# Substitutions in a minibinder against a Penicillium RNase III domain

The binder covers a largely helical surface of an RNase III domain-containing protein from Penicillium, where charged side chains lie among small polar and hydrophobic ones. All structures and changes in binding described here come from computation, not experiment.

Target sequence: MSTYLSAESIRAIESILNYEFHDKSLLDKAFEAPGATEARGGHQRQALIGDAALKLVLTELGYEGNASTGEITISRDSRVSNENLKRLGESLGLNAYFRLNPSSQGVVPRSMMATTMEAIIGAVYLDSGKDMATTRALVNRLGI

Starting binder, 74 residues: QSRREEIFDEIKNQLRIAKKVGMSPKAVLNLLVRQVEEKGDEEAKEIVDEIKEFFKKNGNVTWEELEEYIKKLQ

Folding the sequences together gives this model.
């Protein structure tokens, strides 16, 4: 599987994230919509990991701050919402790097940005050796 | 209490909760921007825009700096 992202694009994204990937293919996959290549699912599996890691980071932060379970749940649900992740990802300019399914004729899926944001978090989590401190730093960097 | 005082009381409460749940100052700015856009409250938007400009001028804003600025802005 060849990478979609040029070396220049990879450097630009790594600067946005303040993270340098050991395995650049993880970053490339994060921007791949389902059906964009022959590979099944595109960014979806990384997004699933990223969703779990993001929720754990936010839960840990609330626990450390002695927040009630209600305070943690309400804030976490708002912060992980597709609307919030889309808004933040667009403000970072990440939509410039999407690889879309050719059959979609340029139409961006409704959940593309939110799933990409989760896939990026999953990619950093995996590439860092599942390091939660690094993952937490990324979550903070993204403004979540 | 005045409308302006009510807006600042709400902002301060949001900061208290956000700090408790581990939000960064940037994350709480994003939250405030979203809330004023959803409510359509023009007076609140003007205040949040001032806070937004503070972040633009100062870059990496700490919690202490944000809290001091909110106090000064009121």
């Amino acid at each position: 599987m060849s990478t979609y992202l040029s070396a220049e694009s990879i450097r630009a994204i790594e600067s946005i994230l303040n993270y340098e990937f050991h395995d650049k293919s993880l970053l490339d996959k994060a921007f791949e919509a389902p059906g964009a290549t022959e590979a099944r699912g595109g960014h979806q599996r990384q997004a699933l990991i990223g969703d779990a890691a993001l929720k754990l980071v936010l839960t840990e932060l609330g626990y450390e701050g002695n927040a009630s379970t209600g305070e943690i749940t309400i804030s976490r649900d708002s912060r992980v919402s597709n609307e919030n992740l889309k808004r933040l990802g667009e403000s970072l300019g990440l939509n410039a790097y999407f690889r879309l399914n050719p059959s979609s004729q340029g139409v961006v899926p409704r959940s593309m940005m939110a799933t990409t944001m989760e896939a990026i978090i999953g990619a950093v989590y995996l590439d860092s050796g599942k390091d939660m401190a690094t993952t937490r730093a990324l979550v903070n960097r993204l403004g979540i | 209490q005045s409308r302006r005082e009510e807006i600042f009381d709400e902002i301060k409460n949001q900061l208290r909760i956000a700090k408790k749940v581990g939000m960064s100052p940037k994350a709480v700015l994003n939250l405030l921007v979203r809330q004023v856009e959803e409510k359509g409250d023009e007076e609140a938007k003007e205040i949040v825009d001032e806070i937004k400009e503070f972040f633009k001028k100062n870059g990496n804003v700490t919690w202490e700096e944000l809290e001091e600025y909110i106090k000064k802005l009121q």

Initially, binder Lys20 in helix 1 lies against target Ala67 and forms a salt bridge with Glu71. Binder Val21 touches target Glu71 and Ser75, and its backbone hydrogen-bonds to Arg79, which loop residue Met23 also contacts. In helix 2, binder Asn30 meets target Leu88, and Arg34 hydrogen-bonds to target Ser78.

## Val21Ser and Met23Leu

Val21Ser with Met23Leu reduces predicted binding. The candidate cannot be placed reliably, so its contacts are unknown. Polar serine and shorter leucine may cover target Ser75 and Arg79 less well, and the starting design remains the current lead.

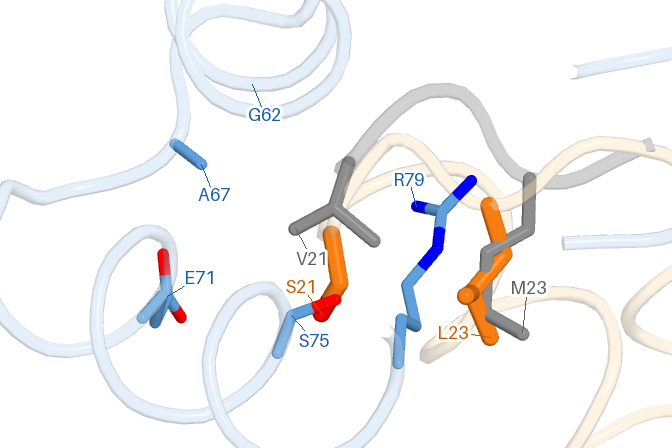
Val21Ser and Met23Leu near target Glu71, Ser75 and Arg79, with old side chains gray, new ones orange and target residues blue. Each close-up shows one of several predicted models, with close polar atoms joined by dashes; a bond that most other predictions lack is treated as absent in the text.

## Val33Glu

Val33Glu improves predicted binding and is carried forward. Valine at this helix 2 position has no consistent partner, whereas the longer, negatively charged glutamate forms a salt bridge with target Arg87, the likely source of the gain. Binder Arg34 also adds a hydrogen bond to the target's Ser78 backbone.

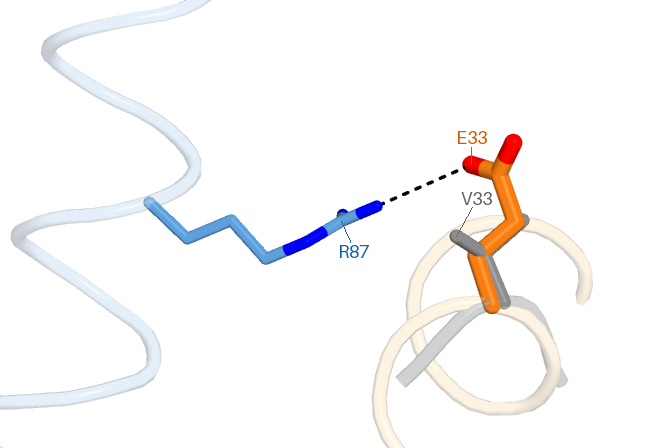
Val33Glu beside target Arg87.

## Asn30Leu and Glu37Phe

Asn30Leu and Glu37Phe, both in helix 2, are predicted to be damaging together. In the current lead, Asn30 hydrogen-bonds to the target's Gly143 backbone and Glu37 grazes target Arg87. Hydrophobic side chains cannot offer such polar pairing, but an uncertain binding position leaves this explanation tentative.

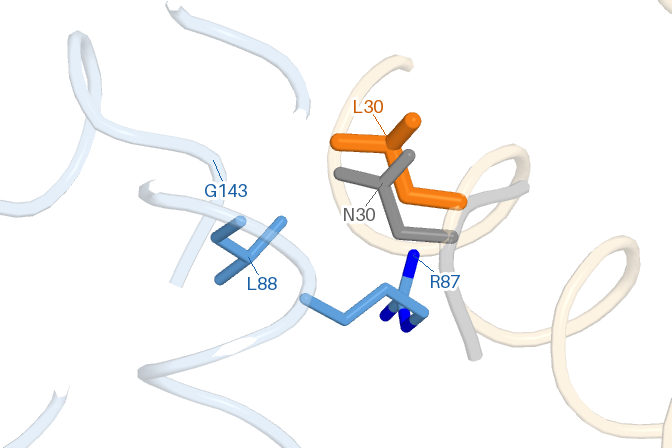
Asn30Leu near target Arg87, Leu88 and Gly143.

## Glu33Asp and Arg34Lys

Glu33Asp with Arg34Lys is inferior by the score, and no dependable arrangement emerges. Both charges are preserved, but aspartate may fall short of target Arg87, and lysine may not reproduce arginine's hydrogen bonds to target Ser78.

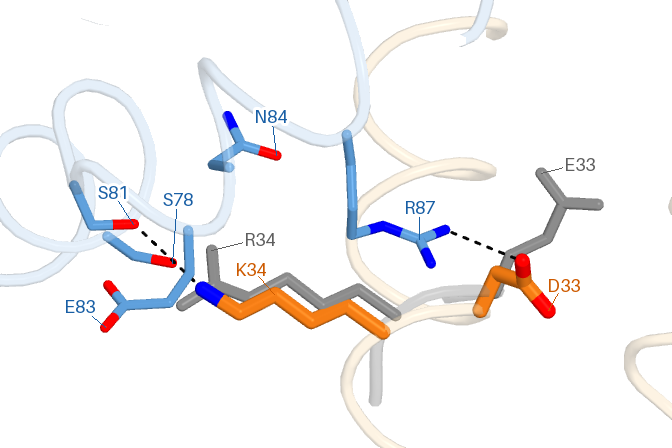
Glu33Asp and Arg34Lys near target Ser78, Asn84 and Arg87.

## Leu31Val and Arg34Ala

Predicted binding improves greatly with Leu31Val and Arg34Ala, and both enter the current lead. In helix 2, Leu31 only brushes target Ser78, while Val31 rests against Ser78 and Arg79. Ala34 gives up arginine's bonds to target Ser78 and contact with Arg87, settling against Glu83 and Asn84.

Binder Ile17, Val21 and Glu33 gain packing with target Glu71, Gly62 and Arg87, respectively, although Asn30 loses its bond to target Gly143. Smaller side chains plausibly let the helix sit closer, but neither substitution can take sole credit.

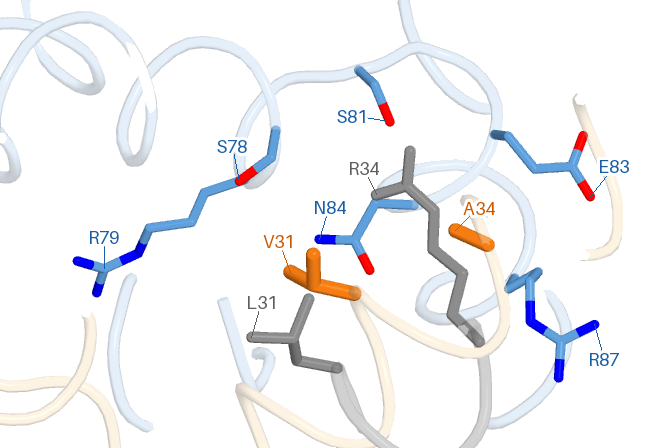
Leu31Val and Arg34Ala near target Ser78, Arg79, Glu83 and Asn84.

## Gln14Met, Ser24Gln and Val28Leu

Gln14Met, Ser24Gln and Val28Leu leave predicted binding essentially unchanged and are not adopted. Binder positions 14 and 28 stay clear of the target, while loop residue Gln24 just reaches target Asn140. Binder Asn30 regains its hydrogen bond, but Val21 loses its own and Glu33 loses packing, changes that may cancel.

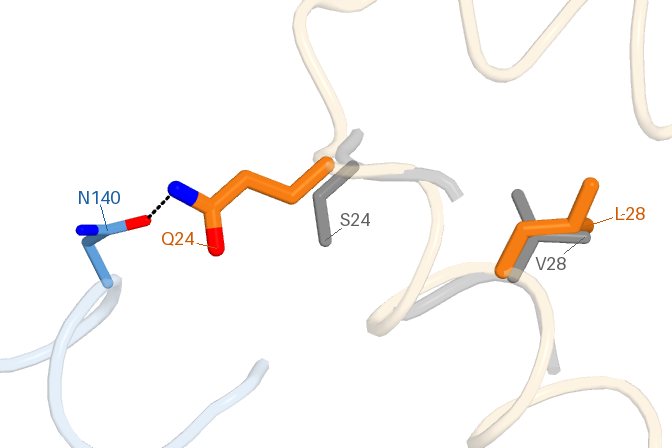
Ser24Gln and Val28Leu, with target Asn140.

## Ala27His, Glu33Ala and Glu38Asn

Combining Ala27His, Glu33Ala and Glu38Asn in helix 2 sharply reduces predicted binding. The modelled placement is unreliable. Alanine cannot keep the salt bridge to target Arg87, histidine may crowd target Gly143 and Ile144, which Ala27 skims, and asparagine may disturb Glu38's contact with target Glu83.

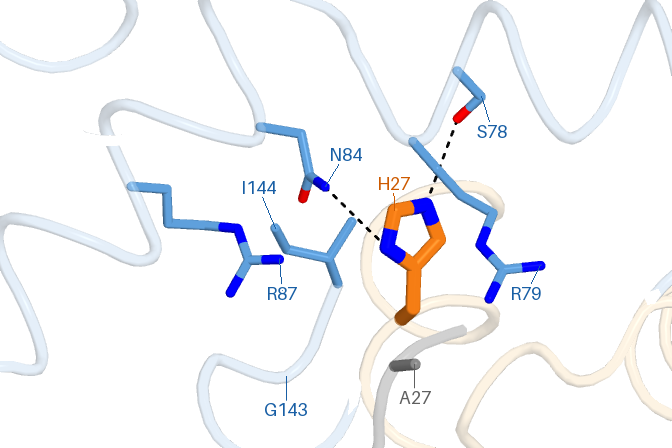
Ala27His near target Gly143 and Ile144.

## Val31Glu and Glu33Val

The candidate carrying Val31Glu and Glu33Val is far inferior by the score. Glu31 trades packing against target Ser78 and Arg79 for a hydrogen bond to Ser78, and Val33 forfeits the salt bridge to target Arg87. Binder Ala34 also leaves target Glu83 and Asn84, suggesting that helix 2 is unseated.

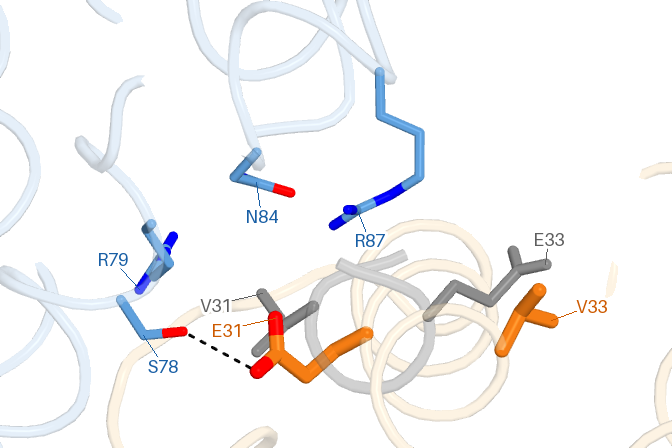
Val31Glu and Glu33Val near target Ser78, Arg79 and Arg87.

## Lys20Arg and Ala34Phe

Lys20Arg with Ala34Phe is predicted to be highly damaging. Arg20 keeps the Ala67 contact and Glu71 salt bridge to the target, but loses packing against Glu71, as does binder Ile17. Binder Arg16 also loses its salt bridge there. Phe34 meets target Arg87 instead of Glu83 and Asn84, so its bulk may displace the binder.

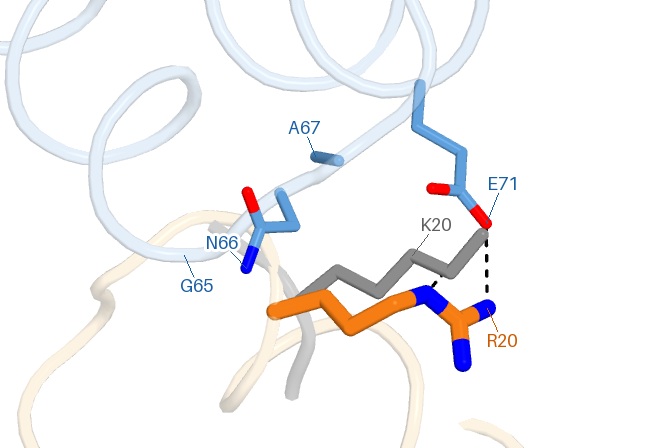
Lys20Arg beside target Ala67 and Glu71.

## Val31Trp, Glu33Val and Ala44Lys

Predicted binding drops steeply with Val31Trp, Glu33Val and Ala44Lys. Trp31 hydrogen-bonds to target Ser78 but lacks valine's packing, and the salt bridge to target Arg87 disappears. Binder Ala34 and Glu37 both leave target Glu83, consistent with a large ring pushing helix 2 away. Position 44, in helix 3, has no lasting contact either way.

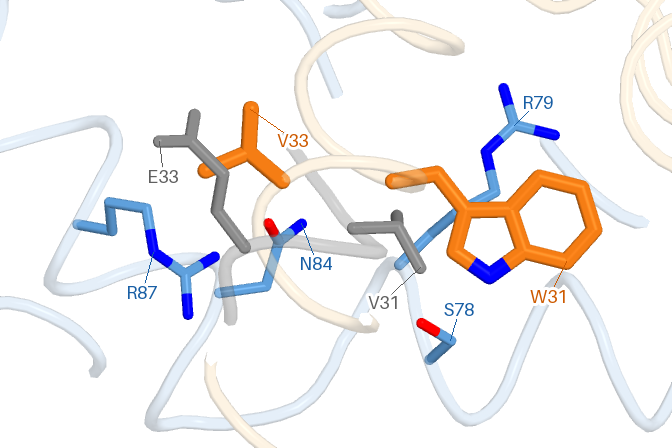
Val31Trp and Glu33Val near target Ser78, Arg79 and Arg87.

## Lys20Tyr, Ala27Ile and Glu38Lys

Lys20Tyr, Ala27Ile and Glu38Lys together are far inferior by the score. With no trustworthy complex, the cause is uncertain. Tyrosine lacks the charge to pair with target Glu71, isoleucine adds bulk near target Gly143, and lysine reverses the charge beside target Glu83.

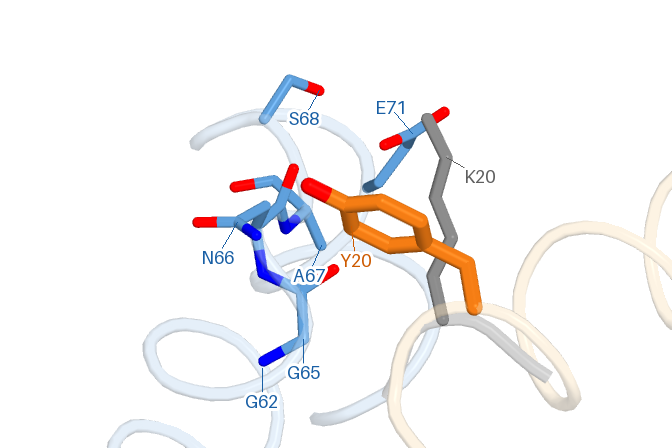
Lys20Tyr overlaid on the current lead's pose, near target Ala67 and Glu71.

## Gln14Met, Gly22Leu and Ser24Gln

Gln14Met, Gly22Leu and Ser24Gln are predicted to be advantageous, and all three join the current lead. In the loop, Gly22 has no steady partner, whereas Leu22 covers target Leu61, Glu64 and Gly65. Gln24 lies against target Asn140, and Met14 stays outside the interface. Binder Val21 gains target Ile72 but loses its bond to Arg79, while Asn30 recovers its bond to target Gly143 and Glu33 loses some packing.

Gln14Met and Ser24Gln were neutral alongside Val28Leu, so leucine's added hydrophobic contact is the likeliest contributor, though it is not tested alone.

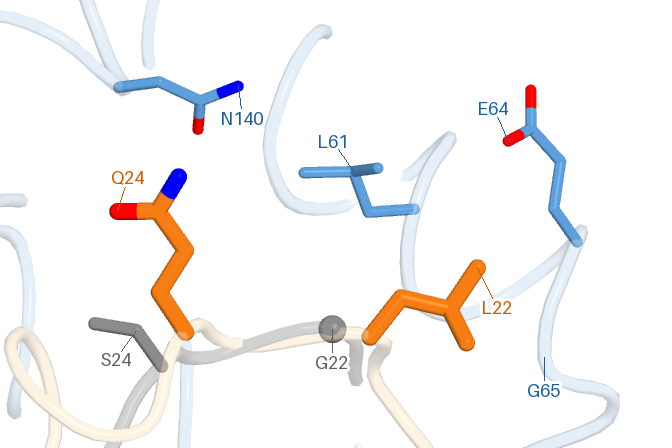
Gly22Leu and Ser24Gln near target Leu61, Glu64, Gly65 and Asn140.

## Val31Tyr and Gln35Thr

Val31Tyr with Gln35Thr strongly reduces predicted binding. Tyr31 contacts target Ser75 and Ser78 but not Arg79, while binder position 35 still only grazes Ser78. The salt bridge to target Arg87 passes from binder Glu33 to Glu37, and Val21 and Ala34 lose contacts, suggesting that the ring shifts the interface.

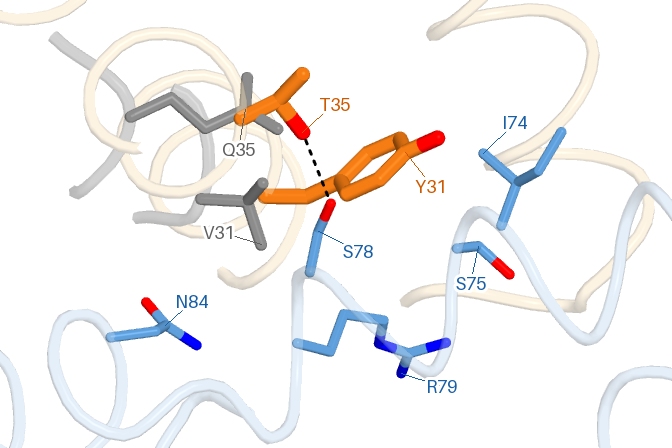
Val31Tyr and Gln35Thr near target Ser75, Ser78 and Arg79.

## Glu10Asp and Val36Ala

Glu10Asp and Val36Ala are predicted to be tolerated, without benefit, so the current lead stands. Neither position, in helices 1 and 2 respectively, engages the target before or after shortening.

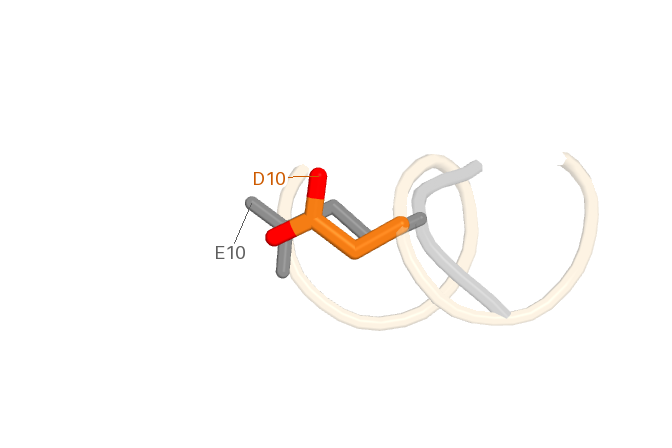
Glu10Asp, with no target residue close enough to draw.

## Asn13Glu, Lys57Glu and Asn60Asp

Predicted binding is about the same with Asn13Glu, Lys57Glu and Asn60Asp, which are not retained. The added negative charge falls on helix 1, helix 3 and a loop, at positions without stable target contacts.

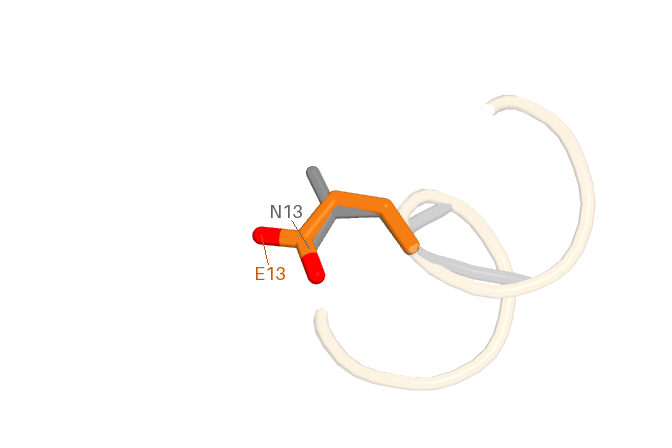
Asn13Glu, with no target residue within drawing range.

## Gln24Ser and Val31Asn

Gln24Ser with Val31Asn is inferior by the score. Ser24 no longer reaches target Asn140. Asn31 touches and hydrogen-bonds to target Ser78, and binder Gln35 adds a bond there, but position 31 loses target Arg79. The new bonds apparently do not compensate for the lost packing.

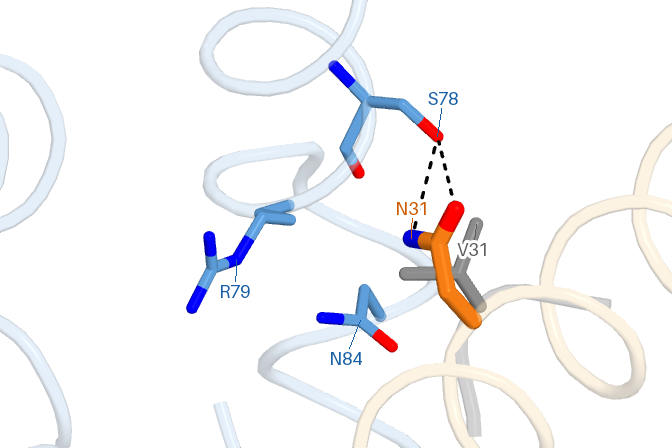
Val31Asn near target Ser78, Arg79 and Asn84.

## What the predictions favor

The best design carries Gln14Met, Gly22Leu, Ser24Gln, Leu31Val, Val33Glu and Arg34Ala. Its predicted binding is greatly improved over the start, and its interface is modelled with confidence.

Final binder: QSRREEIFDEIKNMLRIAKKVLMQPKAVLNVLEAQVEEKGDEEAKEIVDEIKEFFKKNGNVTWEELEEYIKKLQ

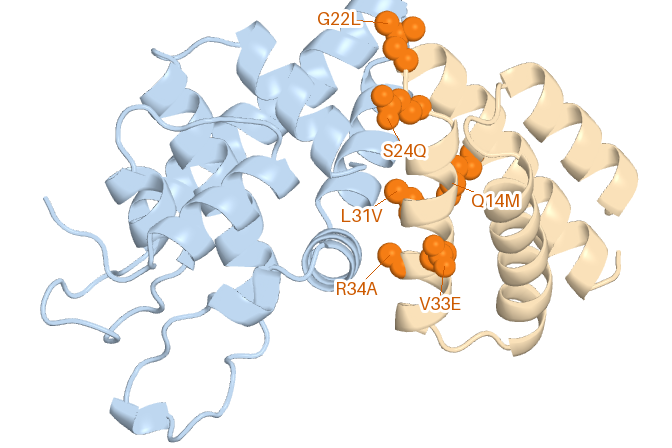
The final complex, with the target pale blue, the binder pale orange and substituted side chains as orange spheres.

The predictions favor opposite charges at two sites: binder Arg16 and Lys20 at target Glu71, and binder Glu33 at target Arg87, the only gain traced to a single substitution. Hydrophobic binder residues Ile17, Val21, Leu22 and Met23 cover the target from Leu61 to Arg79. Polar binder residues Gln24 and Asn30 meet target Asn140 and the Gly143 backbone, respectively.

In helix 2, the predictions favor compact side chains: valine at 31 against target Ser78 and Arg79, and alanine at 34 against Glu83 and Asn84. They disfavor candidates with aromatic or polar residues at 31, bulk at 27 or 34, or replacements for Lys20 or Glu33, although these changes always come in combinations. Changes confined to positions away from the interface make little predicted difference. Like charges remain between binder Glu37 and target Glu83, and between binder Lys52 and target Arg87, and whether relieving them helps is unresolved.